User: The target is a PTS EIIA type-2 domain-containing protein from Lactobacillales.

Target sequence: MDFQEKNILLNVAVTSKEELFHVIAHHAYESGIVTNAADTCTAFIEREAQYSTGLQEGFAIPHAKAEPVLEPTVLFIRLEQAIEWETFDDSAVKNVFALMVPKKDEGTVHLQMLSRLATALLEETFIQQIQQSEDKAYLAELIKKEMMGEKII

Starting minibinder: MKKLLKEFVELMEKLADPNDKELQGYLKQAQKYYKQAKASDDPKELKKIYKKAVEVGFKFMKEIIRKYPENPYLDLGMMVLTKLILSMNRQ

Expert: All structures and outcomes here are computed predictions, not experimental measurements.

User: What does K83L do in the binder's fourth helix?

Expert: Lys83 touches target Tyr51 and Leu55 and hydrogen-bonds to the Ser52 backbone. The variant ranks far worse, with no reliable binding pose. Leucine cannot make that hydrogen bond, and its shape may offer nothing in return.

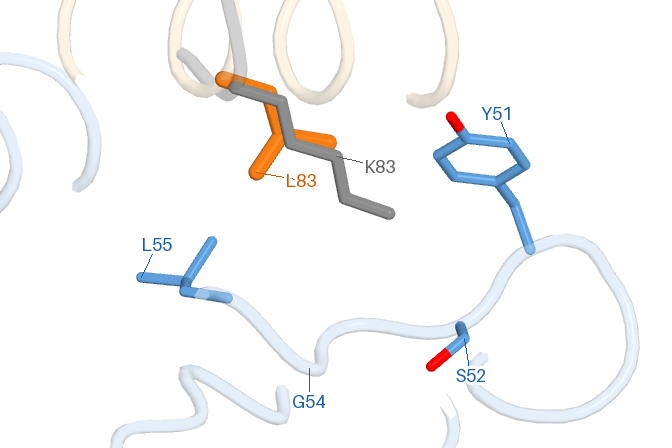
K83L beside target Tyr51, Ser52 and Leu55, with the old side chain gray, the new one orange and target residues blue. Throughout, dashed lines are the polar contacts of just the one model drawn; the text follows the consensus of the predictions, so the two can differ.

User: And K83M, replacing the same lysine?

Expert: The modelled interaction gets much stronger, making this the baseline. In a shifted pose, Met83 meets target Leu55, Gln56 and Phe88, and its backbone hydrogen-bonds to Gln56. A flexible, unbranched chain may fit where leucine cannot.

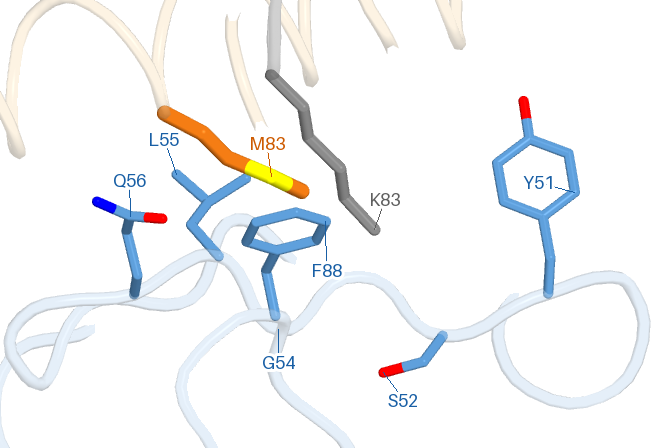
K83M near target Leu55, Gln56 and Phe88.

User: What about I85Q, S87A and N89H together?

Expert: Ile85 lies against target Ala118, Leu121 and Leu122, while Ser87 grazes target Gln56. Asn89 hydrogen-bonds to the target backbone at Leu121 and Leu122. This variant comes out behind in the prediction. The pose moves, leaving Gln85 and His89 with only target Leu122, while Ala87 reaches target Phe88. Thinner coverage of the hydrophobic patch may contribute.

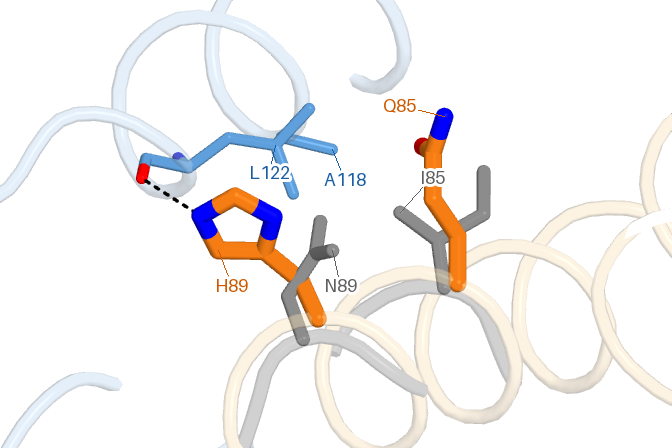
N89H and I85Q beside target Ala118 and Leu122.

User: How does S87A fare alone?

Expert: Ser87 has just that glancing contact with target Gln56. The substitution is predicted to be very damaging. Alanine brushes the same residue, so the contacts do not explain the drop.

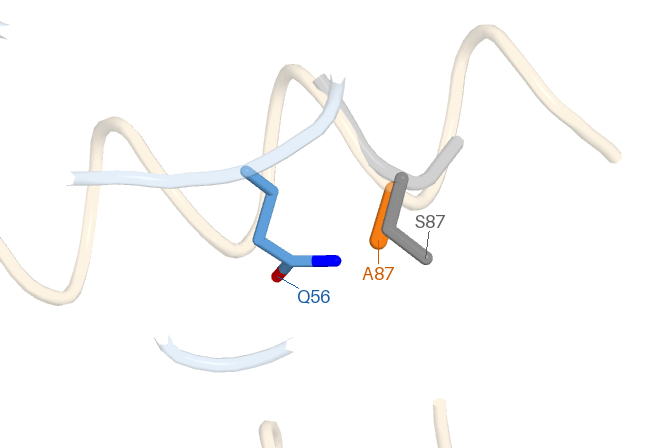
S87A next to target Gln56.

User: What happens with L4A, E7H and M88G?

Expert: Leu4 and Glu7, in the binder's first helix, rest on target Phe88, and binder Met88 skims target Leu122. The set is predicted to be tolerated, without changing the baseline. Ala4 and His7 still reach Phe88, while Gly88 has no lasting contact, suggesting some latitude at these positions.

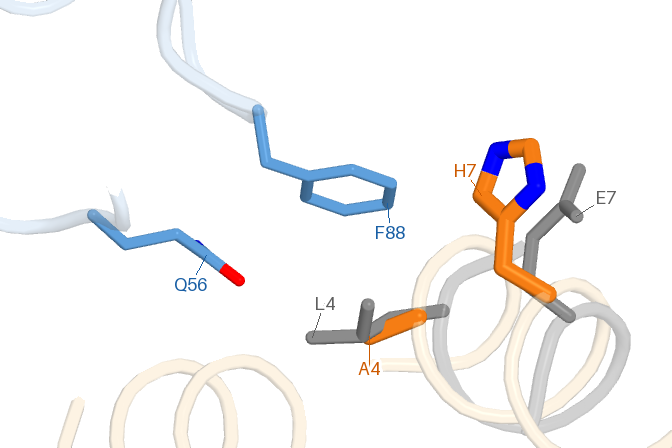
L4A and E7H near target Gln56 and Phe88.

User: What about D75Q, in the fourth helix?

Expert: Asp75 forms a salt bridge with target Arg47 and hydrogen bonds with Tyr51 and His63. The substitution is expected to reduce affinity sharply, and no dependable pose emerges. Glutamine can hydrogen-bond but is neutral, so the missing charge probably matters.

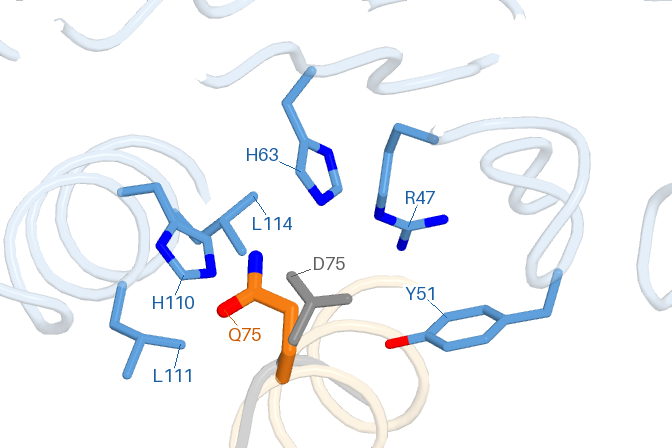
D75Q among target Arg47, Tyr51 and His63.

User: How do K3I, F58N and I85L do?

Expert: Lys3 touches target Phe88. Phe58, in the third helix, covers target Ala118, Thr119, Leu122 and Ile153, partly sharing its patch with binder Ile85. The variant falls far behind in the prediction and cannot be placed reliably. Losing the aromatic ring for a small polar group could be costly, though no substitution is isolated.

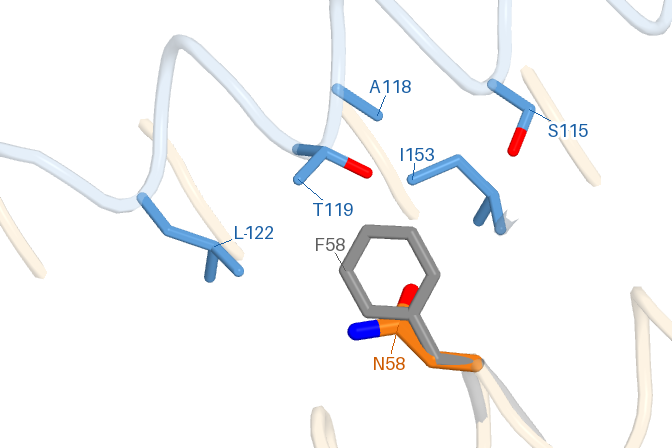
F58N facing target Ala118, Thr119, Leu122 and Ile153.

User: And F58W with L74R and M83N?

Expert: Phe58 covers that same patch, Leu74 touches target Leu111, and Met83 meets target Leu55, Gln56 and Phe88. The modelled interaction gets much weaker, with no convincing pose. Extra bulk at 58, charge beside a leucine, or polarity at 83 might each contribute.

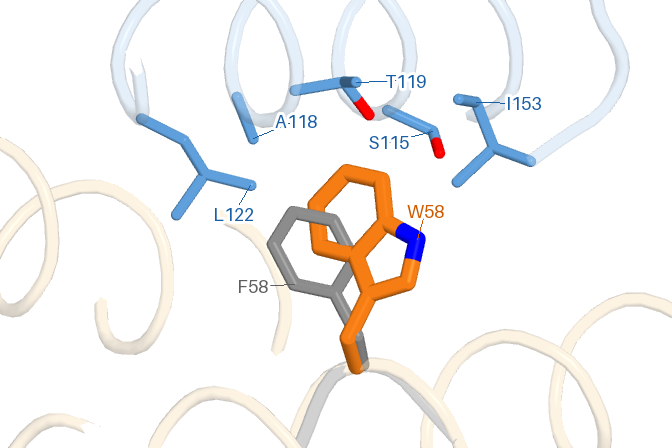
F58W near target Ala118, Leu122 and Ile153.

User: What does D75G do?

Expert: It replaces the aspartate linked to target Arg47, Tyr51 and His63. The variant ranks far worse, and its placement is uncertain. Both glycine and glutamine remove the carboxylate, which supports reading that group as an anchor.

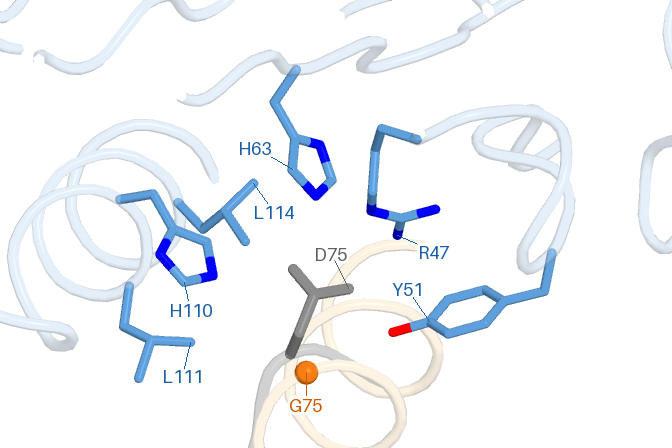
D75G beside target Arg47, Tyr51 and His63.

User: And M79E, one helical turn along?

Expert: Met79 nestles among target Tyr51, Thr53, Leu55 and Ile61. Glutamate is predicted to be severely damaging, leaving no trustworthy pose. Burying a charge in this largely nonpolar pocket is the likely penalty.

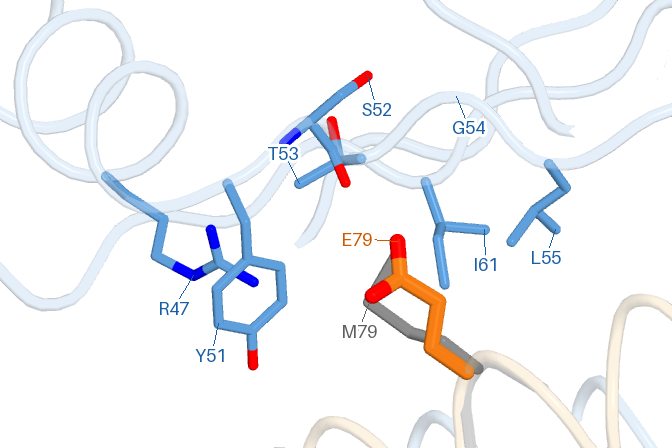
M79E among target Tyr51, Thr53, Leu55 and Ile61.

User: What about T82I?

Expert: Thr82, also in the fourth helix, touches target Leu55. The substitution is expected to enhance affinity and joins K83M in the baseline. Ile82 contacts target Leu114 and Ala118, whose nonpolar side chains probably suit a larger hydrocarbon better than a hydroxyl group.

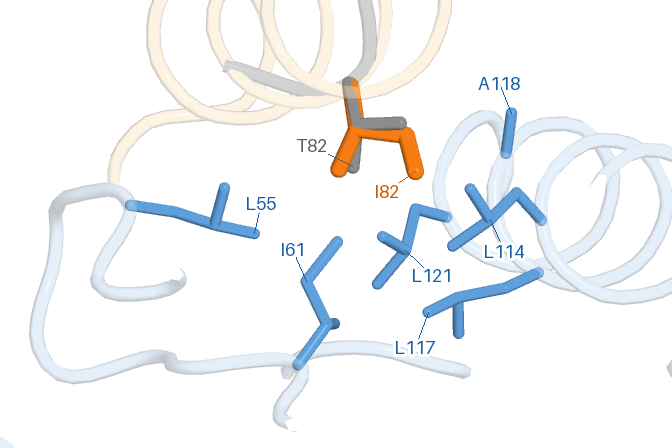
T82I near target Leu55, Leu114 and Ala118.

User: How do M78Q, N89Y and R90H compare with that?

Expert: Met78 rests on target Leu114 and Ser115, Asn89 bonds to the target backbone at Leu121 and Leu122, and Arg90 forms a salt bridge with target Glu57. This variant comes out far behind in the prediction, without a settled pose. Packing, hydrogen bonding and charge pairing may all suffer, and their effects cannot be separated.

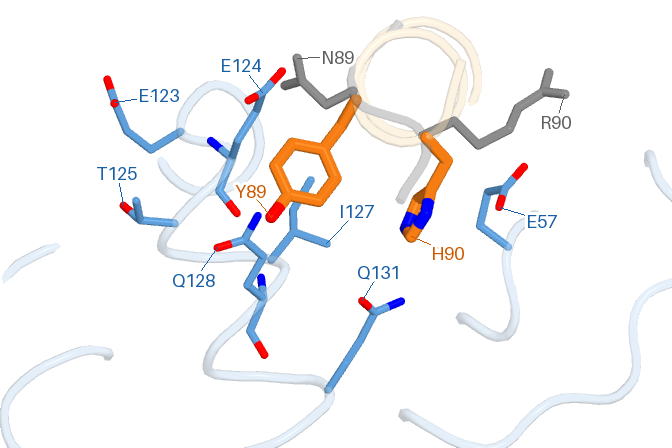
N89Y and R90H near target Glu57, Glu124 and Ile127.

User: What does F58I do?

Expert: In this baseline, Phe58 touches target Ala118 and Leu122. The variant ranks about the same, so phenylalanine stays. Ile58 keeps the Leu122 contact, suggesting that a nonpolar side chain can serve here without a ring.

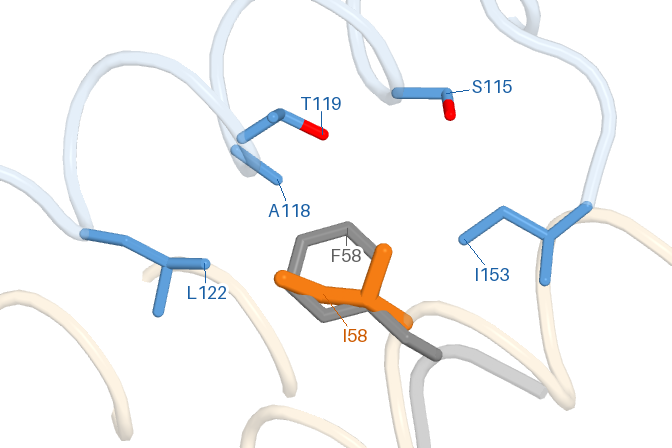
F58I beside target Ala118 and Leu122.

User: And M83T?

Expert: Met83 contacts target Leu55, Gln56 and Phe88, with a backbone hydrogen bond to Gln56. Threonine is predicted to be tolerated but is not carried forward. It still touches Gln56 and Phe88, losing Leu55 and the bond. New contacts from binder Met79 to target His63 and Leu114 may compensate.

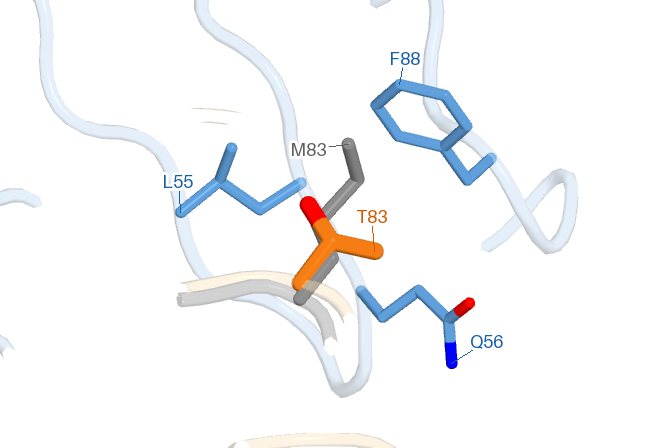
M83T near target Leu55, Gln56 and Phe88.

User: What about K3Y, L76V and M78N?

Expert: Lys3 touches target Phe88, Leu76 leans on target Tyr51 and bonds to it through the backbone, and Met78 meets target Leu114 and Ser115. The modelled interaction becomes far weaker, with no clear pose. Lost nonpolar packing may be involved, and valine and asparagine both favor helices less than the residues they replace.

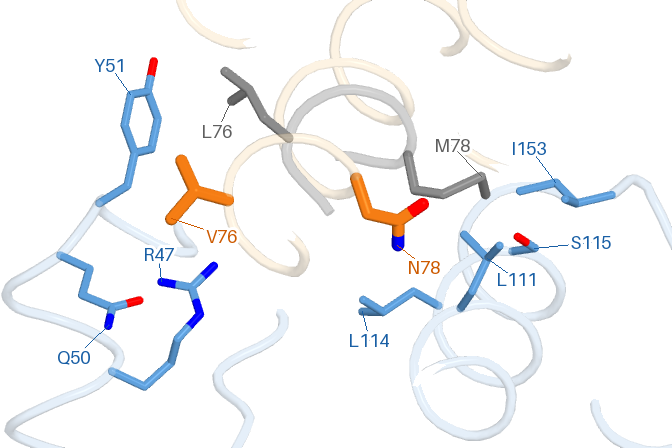
M78N and L76V near target Tyr51, Leu114 and Ser115.

User: How do V80A, M83K and S87A fare together?

Expert: Val80 has no persistent target contact, Met83 sits against target Leu55, Gln56 and Phe88, and Ser87 now hydrogen-bonds to target Gln56. The combination is predicted to be advantageous and becomes the baseline. The pose shifts, bringing Ala80 onto target Tyr51 and Ala87 onto target Phe88. Lys83 touches both and regains its bond to the target Ser52 backbone.

In earlier backgrounds, S87A alone ranks far worse and lysine trails methionine, so context appears to matter. The smaller residue at 80 might let the helix settle differently, but no variant isolates it.

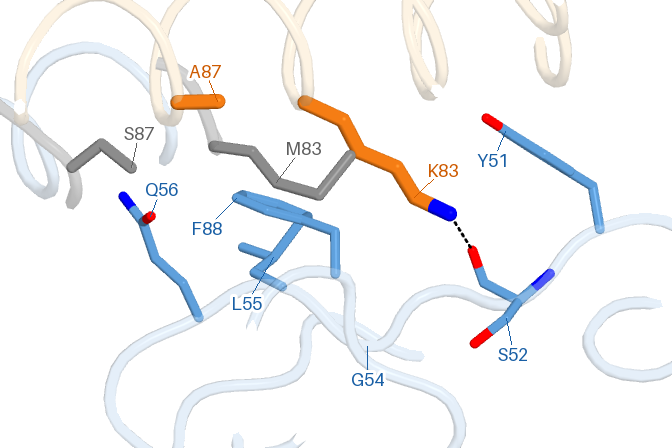
M83K and S87A near target Tyr51, Ser52, Gln56 and Phe88.

User: And L11F, in the first helix?

Expert: Leu11 touches target Tyr51. The variant comes out level in the prediction, and leucine stays. Phe11 keeps that contact while binder Leu76 loses its own with Tyr51, so the ring may simply redistribute packing.

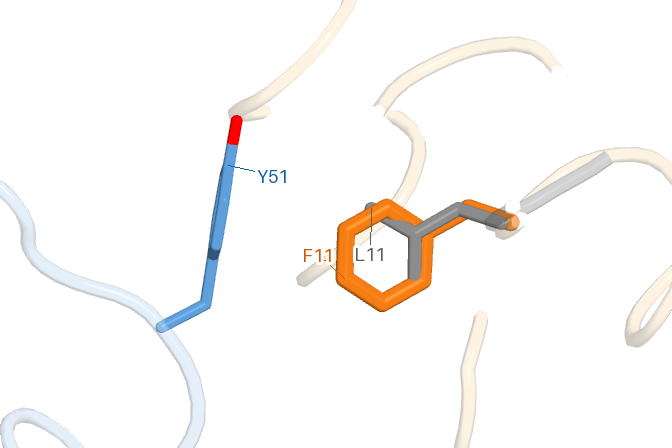
L11F beside target Tyr51.

User: Which design ranks best overall?

Expert: The one carrying V80A, T82I and S87A, with position 83 back at lysine. It ranks far better than the start, and its interface is predicted with confidence.

Final sequence: MKKLLKEFVELMEKLADPNDKELQGYLKQAQKYYKQAKASDDPKELKKIYKKAVEVGFKFMKEIIRKYPENPYLDLGMMALIKLILAMNRQ

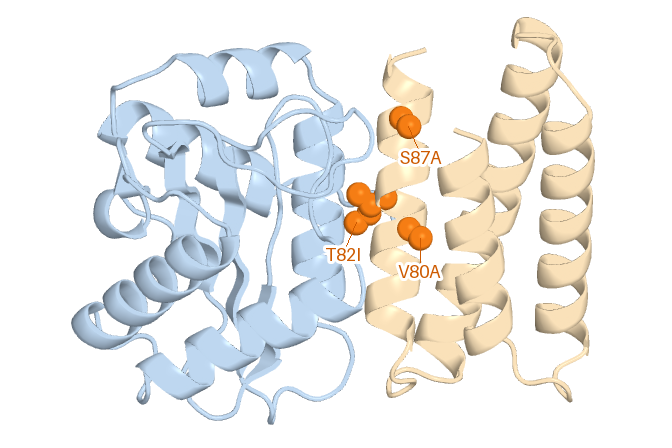
The whole final complex, with the target pale blue, the binder pale orange and side chains that differ from the start as orange spheres.

User: What does this target want from a binder?

Expert: The predictions favor a largely nonpolar face on the binder's fourth helix, with polar anchors toward either end. The clearest preferences are aspartate at 75 for target Arg47 and His63, methionine over glutamate at 79 for the pocket around target Tyr51 and Ile61, and isoleucine at 82 against target Leu114 and Ala118.

Binder Ile85 and Leu86 cover the patch around target Leu122, Asn89 bonds to its backbone, and Arg90 pairs with target Glu57, though none is varied alone. Binder position 58 accepts phenylalanine or isoleucine. Positions 80, 83 and 87 seem best chosen together, with lysine between two alanines favored against target Tyr51 and Phe88.

The predictions argue against neutralizing Asp75, burying an acid at 79, placing leucine at 83, or assuming S87A works on its own. Combined substitutions also suggest, less firmly, avoiding polar residues at the binder's nonpolar positions 58, 74, 78 and 85.